Mutating a minibinder against Pleckstrin and Sec7 domain containing 3

The binder covers a largely hydrophobic helical face of its target, Pleckstrin and Sec7 domain containing 3. Leucines, cysteines and an alanine form the middle of this surface, and acidic side chains sit around its rim.

Target sequence: MGSTEILEKETPENLSNGTSSNVEAAKRLAKRLYQLDRFKRSDVAKHLGKNNEFSKLVAEEYLKFFDFTGMTLDQSLRYFFKAFSLVGETQERERVLIHFSNRYFYCNPDTIASQDGVHCLTCAIMLLNTDLHGHVSVDL

Starting binder, 66 residues: NRRLRRVRKLIKLVAKLTDDEEEVEEMERLAEELAEENPSEEEFARKMRKIIRMLIRQIRKIMAAQ

This is the structural model for those sequences.
């Protein structure tokens, strides 16, 4: 496995043996997504919400660019979704919200009793916004 | 009704987060009436607005406890 074959080691099927390479590839993609380096805002969600291990790694690395410490959940949602458009299938969007909720709980472990509580409130805010606005918005 | 299904899901989420059992029971009762009765368009809209106002109040209360 040479340096020119790094991409092959970084496929989801190689995660157990190429874990450090997969993490490094995920970090590079997450950084490009955060900087919108040859990605549009509408392209970002596709890379965060897929149901595979590489997408999970990319989402985890992407969220590290956001520091929610001392912010309320609604402020954090507004801040996060200023960076990109939350589009895609329902389950893909829900996976992005799970990643957001994990990061929020990490940043603010004392504000809501559990990660499940953070995720539940996140979902409630997003569903309420959809009902009030007919689109993804956090103008509560 | 797609909107009603979304609102019923929202009530279930809020029920997990709040200790205000009376408000949860009232929201559930109103949603059940909308699901089982054949309300006029005006009656549906009125009850739906009431449920939405109760949900907004509960979510704001939960966020304020942060």
């Amino acid at each position: 496995m040479g340096s020119t074959e790094i991409l092959e080691k970084e496929t989801p099927e190689n995660l157990s043996n190429g874990t450090s390479s997969n993490v490094e590839a995920a970090k590079r993609l997450a950084k490009r997504l955060y900087q919108l380096d040859r990605f549009k805002r509408s392209d970002v969600a596709k890379h965060l919400g897929k149901n595979n291990e590489f997408s999970k790694l990319v989402a985890e690395e992407y969220l590290k660019f956001f520091d929610f410490t001392g912010m309320t959940l609604d402020q954090s949602l507004r801040y996060f979704f200023k960076a990109f458009s939350l589009v895609g299938e329902t389950q893909e969007r829900e996976r992005v919200l799970i990643h957001f909720s994990n990061r929020y709980f990490y940043c603010n472990p004392d504000t809501i009793a559990s990660q499940d509580g953070v995720h539940c409130l996140t979902c409630a805010i997003m569903l309420l916004n959809t009902d009030l606005h007919g689109h993804v918005s956090v103008d509560l | 009704n797609r909107r009603l299904r979304r609102v019923r899901k929202l009530i279930k989420l809020v029920a997990k987060l709040t200790d205000d059992e009376e408000e949860v029971e009232e929201m559930e009762r109103l949603a059940e009436e909308l699901a089982e009765e054949n309300p006029s368009e005006e009656e549906f809209a009125r009850k739906m607005r009431k449920i939405i106002r109760m949900l907004i109040r509960q979510i704001r209360k939960i966020m304020a406890a942060q």

All structures and binding outcomes here are computed, and none has been checked by experiment.

The binder's first helix lays Leu10, Leu13 and Leu17 along the target helix, between Cys120 and Leu128. Binder Arg3 and Arg6 form salt bridges with target Asp131, and binder Lys9 forms one with target Glu94. The binder's third helix lies alongside, contributing Ile56, Ile59, Ile62 and Met63, followed by the terminal Gln66. Every mutation is in the binder, and each variant is built on and compared with the template, the best design so far.

1. The first variant changes isoleucine 52 to leucine in the third helix, where the isoleucine only grazes target Leu128, Asp131 and Leu132. The predicted interface is far less stable. The variant cannot be placed reliably on the target, and such light original contacts do not explain so large a loss.

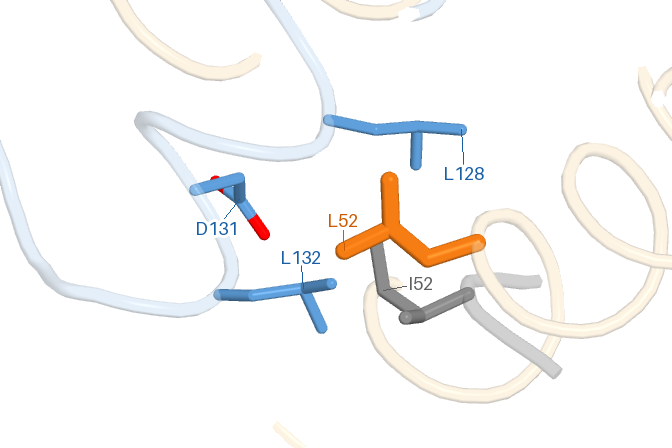
Isoleucine 52 to leucine, with the old side chain gray, the new one orange, and target Leu128, Asp131 and Leu132 blue. These views use one predicted model apiece and draw its polar contacts as dashes; the text goes by what most predictions agree on, which may be fewer bonds.

2. Leucine 13 to histidine alters a first-helix residue resting on target Cys120, Cys123 and Ala124. The mutation sharply lowers predicted affinity. No dependable binding mode emerges. This patch of small, weakly polar or nonpolar residues probably suits the shape of leucine and offers little to a polar ring.

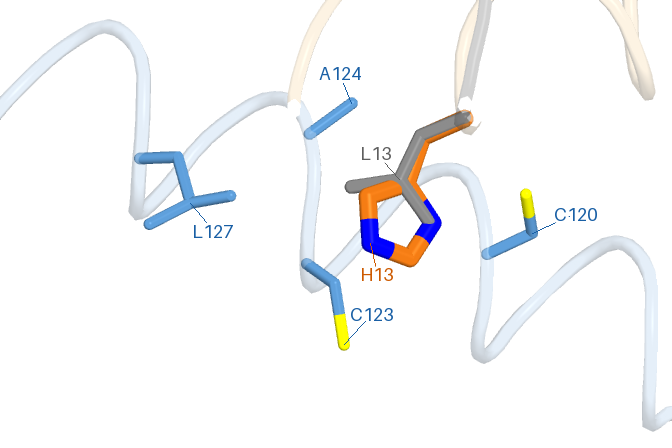
Leucine 13 to histidine, overlaid on the template's pose, with target Cys120, Cys123, Ala124 and Leu127.

3. Isoleucine 62 to leucine falls near the end of the third helix, against target Leu121. It seems to help binding in the model, and the variant becomes the template. Leu62 keeps the same partner, while binder Gln66 gains a hydrogen bond to target Tyr104. Leucine favors a helix more than isoleucine does, and may settle the end of the chain into a better position.

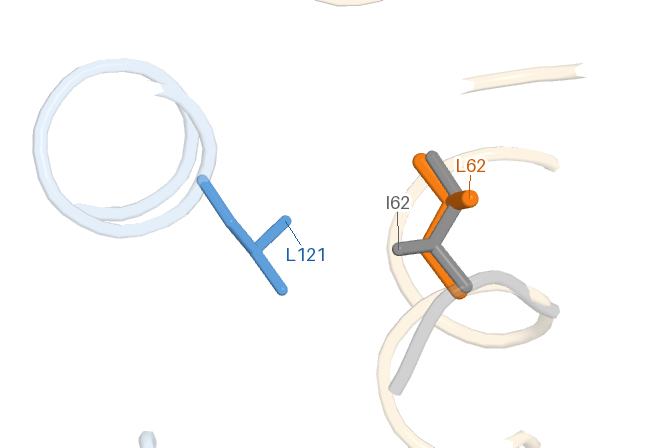
Isoleucine 62 to leucine beside target Leu121.

4. This variant combines arginine 6 to alanine with methionine 63 to glutamine. Arg6 lies against target Leu127 and pairs with Asp131, while Met63 touches target Asp74 and Ile125. In predicted binding, the template has a large advantage. The variant finds no convincing placement. Removing a salt bridge and making a packing residue polar could each be costly, but their effects cannot be separated.

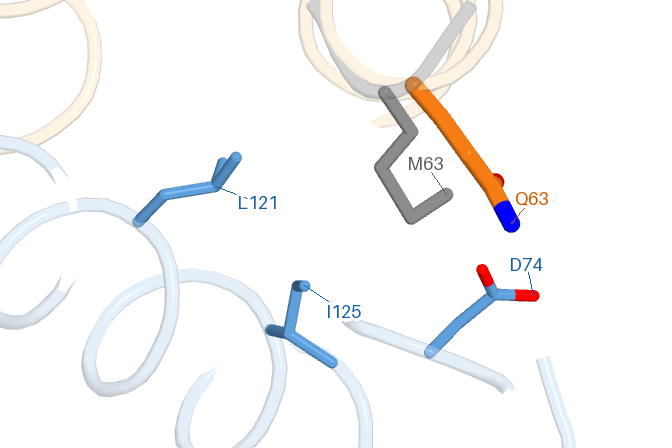
Methionine 63 to glutamine, overlaid on the template's pose, with target Asp74, Leu121 and Ile125.

5. Isoleucine 56 to leucine and isoleucine 59 to asparagine change adjacent turns of the third helix. Ile56 contacts target Leu128 and Leu132, and Ile59 contacts target Ala124 and Leu128. Together, the mutations are predicted to impair binding severely. The bound arrangement becomes uncertain. Burying an amide on this nonpolar surface is a plausible cause, though the change at 56 may contribute.

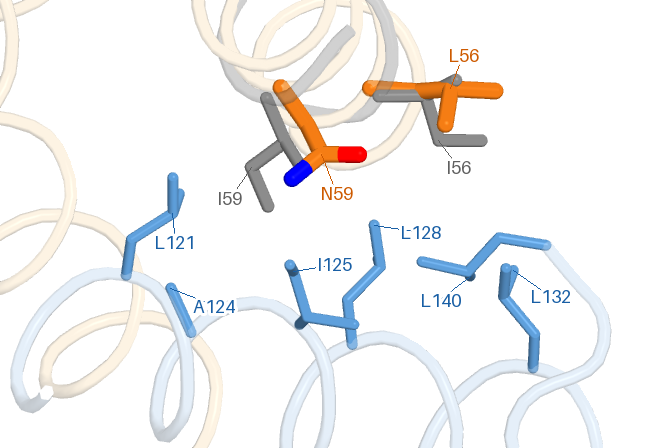
Isoleucine 59 to asparagine and isoleucine 56 to leucine, overlaid on the template's pose, near target Ala124, Ile125, Leu128 and Leu132.

6. Lysine 9 to arginine keeps the charge on a first-helix residue that, in the current template, touches target Leu127 without bridging to Glu94. The target is expected to find this variant a looser partner. Arg9 still touches Leu127, but binder Arg6 loses its packing against target Asp131. The larger charged group gains no salt bridge and may disturb its neighbor one turn away.

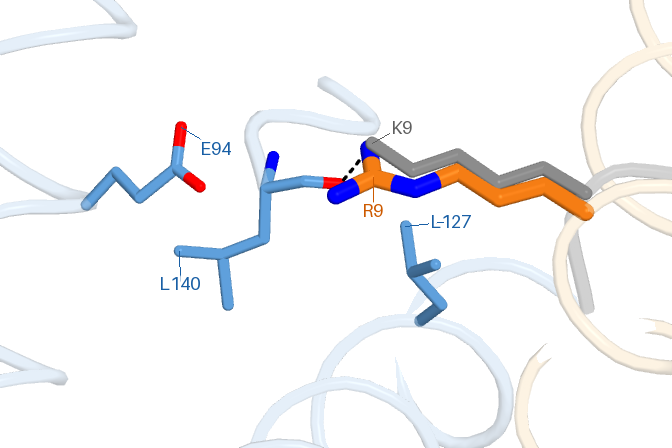
Lysine 9 to arginine with target Glu94, Leu127 and Leu140.

7. Isoleucine 52 to phenylalanine comes with isoleucine 59 to leucine. Ile52 brushes target Asp131 and Leu132, while Ile59 sits on target Ala124 and Leu128. The computed interface is much less stable. There is no trustworthy complex to inspect. Either the bulky ring or the shifted branch could keep the third helix from seating properly.

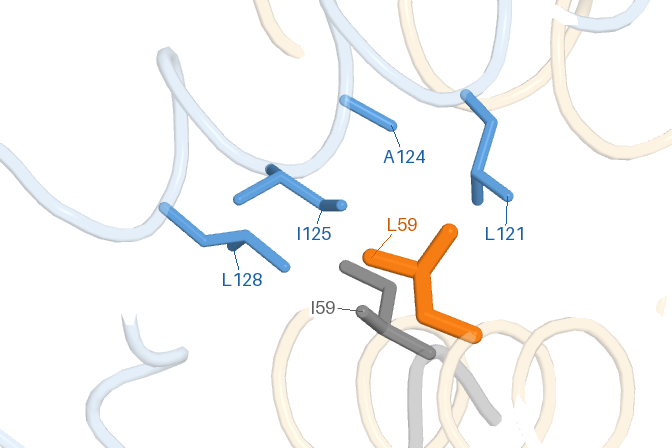
Isoleucine 59 to leucine with target Leu121, Ala124, Ile125 and Leu128.

8. Arginine 6 to isoleucine and leucine 13 to isoleucine both lie in the first helix. Arg6 meets target Leu127 and Asp131, and Leu13 covers target Cys120, Cys123 and Ala124. The pair greatly lowers modelled affinity. The variant has no well-defined position on the target. Isoleucine cannot replace the salt bridge at 6, and its branch near the backbone may fit poorly at 13; either could be responsible.

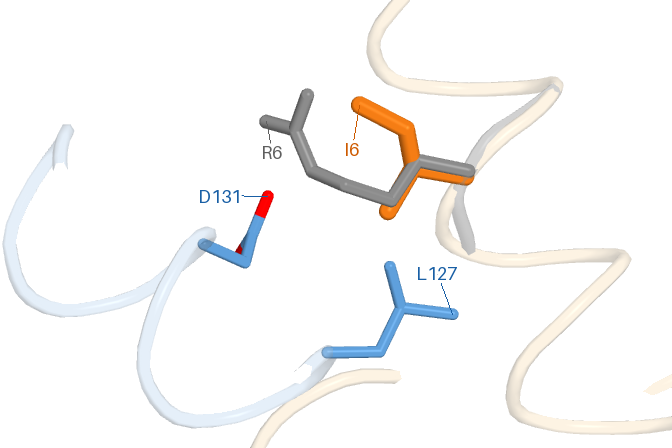
Arginine 6 to isoleucine, overlaid on the template's pose, with target Leu127 and Asp131.

9. Isoleucine 56 to leucine is now paired with arginine 60 to isoleucine, also in the third helix. Ile56 rests on target Leu128 and Leu132, whereas Arg60 just reaches target Leu140. This seems to hurt predicted binding badly. Docking is too uncertain to assign new contacts. Leu56 is shared with variant 5, which casts suspicion on it, but neither variant tests it alone.

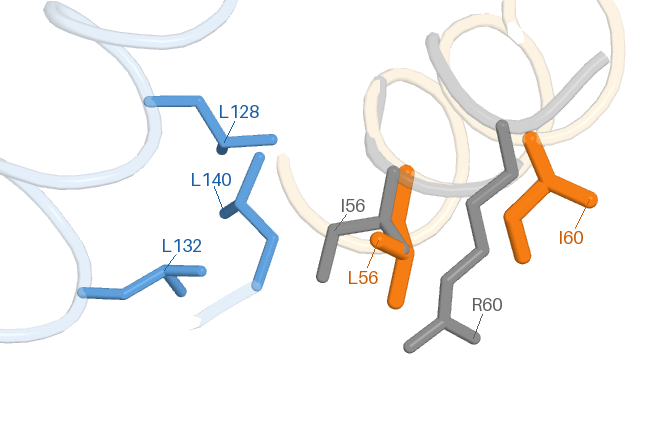
Isoleucine 56 to leucine and arginine 60 to isoleucine, overlaid on the template's pose, with target Leu128, Leu132 and Leu140.

10. Leucine 13 to arginine and leucine 17 to phenylalanine change first-helix residues that share target Cys120. Leu13 also meets target Cys123 and Ala124, and Leu17 meets target Leu121. The binding prediction favors the template by a wide margin. No reliable complex is found. A buried charge at 13, an oversized ring at 17, or both probably spoil the close approach of the helices.

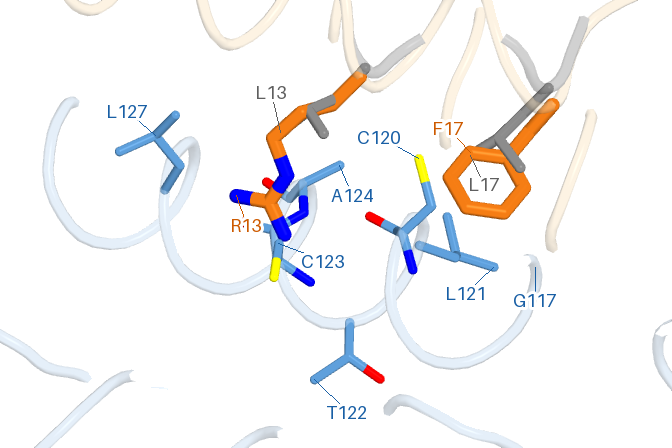
Leucine 13 to arginine and leucine 17 to phenylalanine, overlaid on the template's pose, near target Cys120, Leu121, Cys123 and Ala124.

11. Lysine 9 to arginine is combined with methionine 63 to leucine. Lys9 touches target Leu127, and Met63, in the third helix, touches target Asp74 and Ile125. Together they improve predicted binding, and both enter the template. Arg9 keeps Leu127 and forms a salt bridge with target Glu94. Leu63 keeps Asp74 but leaves Ile125, and binder Gln66 gains contact with target Thr72. Since Arg9 alone is unfavorable in variant 6, adding Leu63 makes the difference, perhaps by shifting the binder so that the arginine reaches its partner. Whether Leu63 would help alone is unknown.

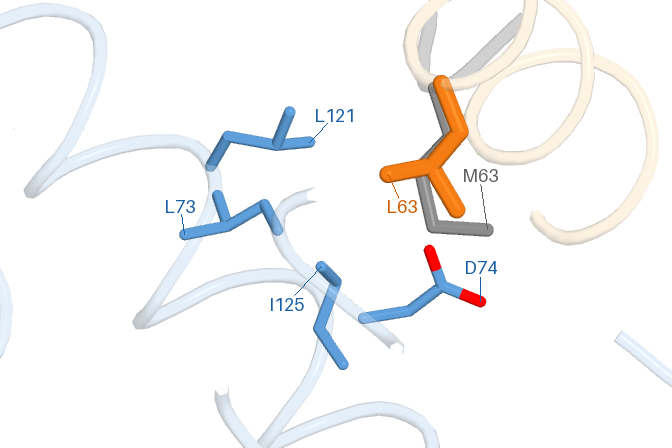
Methionine 63 to leucine with target Leu73, Asp74, Leu121 and Ile125.

12. Isoleucine 52 to leucine accompanies isoleucine 56 to arginine. In the new template, Ile52 skims target Leu128, Asp131 and Leu132, and Ile56 leans on Leu128. The target is predicted to hold this variant more loosely. Leu52 now presses against Asp131, and Arg56 retains the Leu128 contact, presumably through its aliphatic stem. A charge beside that leucine may be unwelcome, but the change at 52 could also account for the loss.

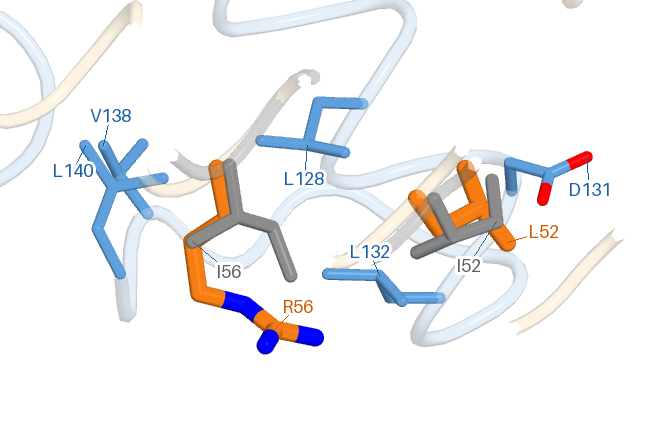
Isoleucine 56 to arginine and isoleucine 52 to leucine near target Leu128, Asp131 and Leu132.

13. Glutamate 21 to arginine is paired with isoleucine 52 to leucine. Glu21, in the second helix, has no lasting target contact, and Ile52 lightly touches target Leu128, Asp131 and Leu132. The modelled interface is less stable. Arg21 finds no regular partner either, and Leu52 only brushes Leu128 and Asp131. These small differences do not explain the loss.

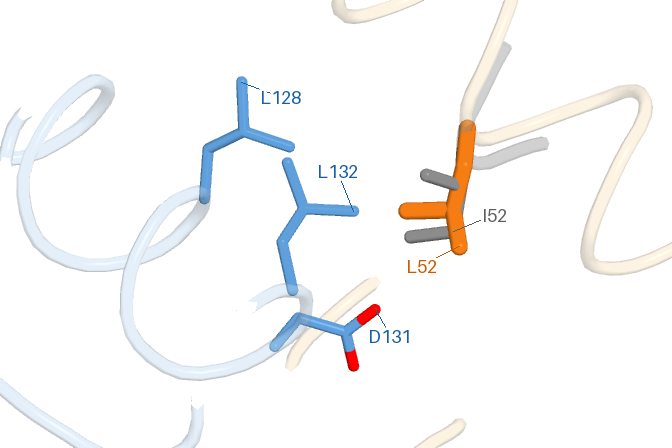
Isoleucine 52 to leucine with target Leu128, Asp131 and Leu132.

14. Isoleucine 52 to leucine is made alone on the current template, again at the fringe of target Leu128, Asp131 and Leu132. It lowers predicted affinity, though less drastically than in variant 1. Leu52 settles against Asp131, so this mutation could suffice to explain the previous two losses. Since its contacts vary while the penalty persists, isoleucine may matter mainly for the binder's own packing.

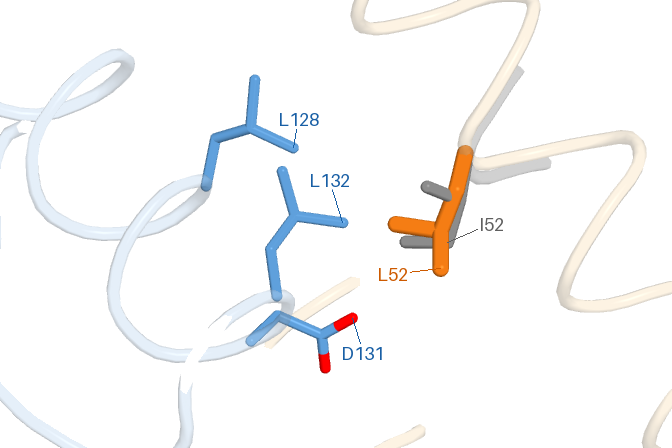
Isoleucine 52 to leucine beside target Leu128, Asp131 and Leu132.

15. Glutamate 36 to aspartate shortens a second-helix side chain that makes no persistent target contact. The mutation seems neutral for predicted binding, and the template is retained. Asp36 likewise stays out of the interface and keeps the negative charge, which probably explains the indifference.

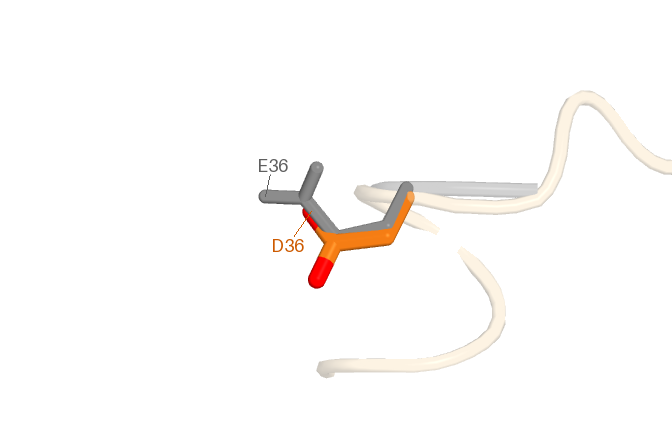
Glutamate 36 to aspartate, with no target residue close enough to draw.

16. Leucine 13 to tryptophan changes the residue over target Cys120, Cys123 and Ala124. In computed binding, the template comes out far ahead. Trp13 keeps Cys120 but loses Cys123 and Ala124, suggesting that the indole is too large to lie where leucine does. With the histidine, isoleucine and arginine variants, this points to a need for the leucine's shape as well as its hydrophobicity.

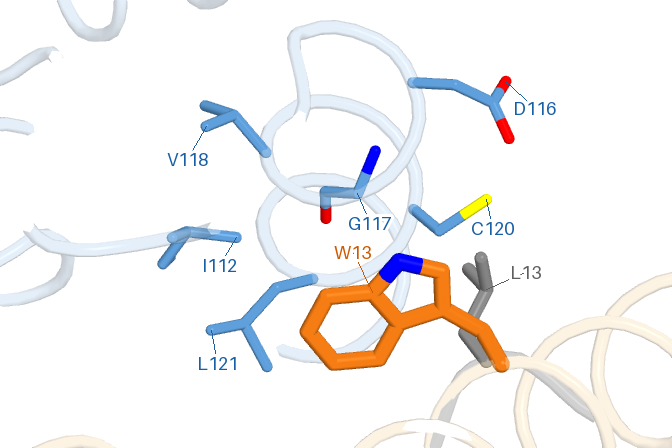
Leucine 13 to tryptophan, with the template overlaid on the variant's pose, near target Ile112, Gly117, Cys120 and Leu121.

17. Leucine 17 to tyrosine and arginine 60 to tyrosine put a ring on each contacting helix. Leu17 lies against target Cys120 and Leu121, and Arg60 grazes target Leu140. The mutations are predicted to impair binding greatly. The variant's placement is unresolved. As in variant 10, an aromatic residue at 17 may crowd the target helix, but a second mutation again prevents a firm assignment.

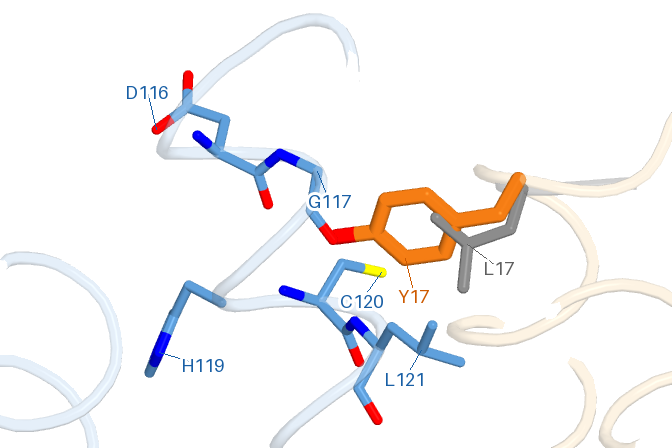
Leucine 17 to tyrosine, overlaid on the template's pose, near target Gly117, Cys120 and Leu121.

18. Lysine 12 to arginine changes a first-helix residue with no sustained target contact. The target is expected to find this an essentially unchanged partner, and the template keeps its lysine. Arg12 does not engage the target either, so exchanging one positive side chain for another probably matters little here.

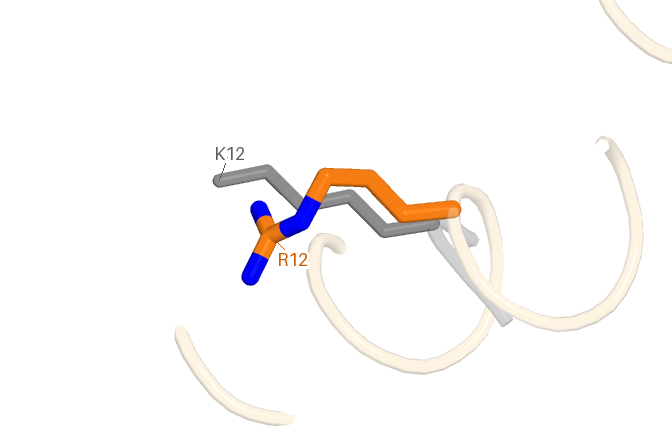
Lysine 12 to arginine, with no target residue close enough to draw.

The best design is variant 11, which carries lysine 9 to arginine, isoleucine 62 to leucine and methionine 63 to leucine. Its interface is modelled with confidence, and its predicted binding is far better than that of the starting design.

Final binder: NRRLRRVRRLIKLVAKLTDDEEEVEEMERLAEELAEENPSEEEFARKMRKIIRMLIRQIRKLLAAQ

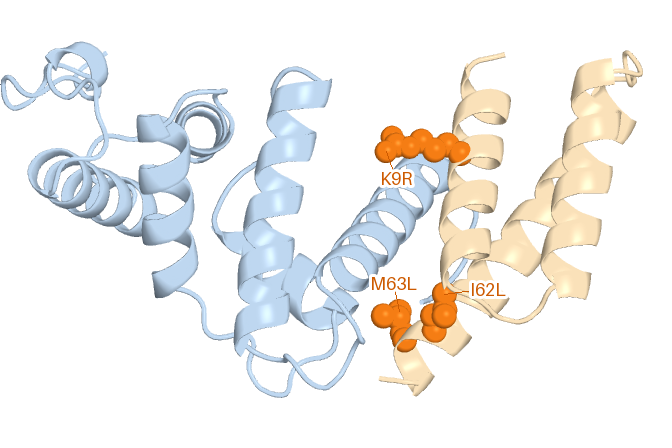
The whole final complex, with the target pale blue, the binder pale orange, and side chains that differ from the start as orange spheres.

For this target, the predictions favor medium-sized aliphatic side chains along the hydrophobic helix. Binder Leu10, Leu13 and Leu17 cover one side, with Lys16 also touching target Cys120, while binder Ile56 and Ile59 close around target Leu128. The evidence is most direct for Leu13; positions 17, 56 and 59 change only in paired mutations, and 10 and 16 are untested. Isoleucine is preferred to leucine at 52, despite its light contacts.

At the rim, the predictions favor positive charges that reach the target's acids: binder Arg3 and Arg6 at Asp131, and Arg9 at Glu94, with Arg9 favored only alongside Leu63. Leucines at 62 and 63 suit the end of the third helix, where binder Gln66 touches target Thr72 and hydrogen bonds to Tyr104 and the Leu73 backbone. Conservative changes outside the interface, at 12 and 36, are predicted to make little difference. What the predictions argue against is placing polar, charged or aromatic side chains in the aliphatic center, or assuming that leucine and isoleucine are interchangeable.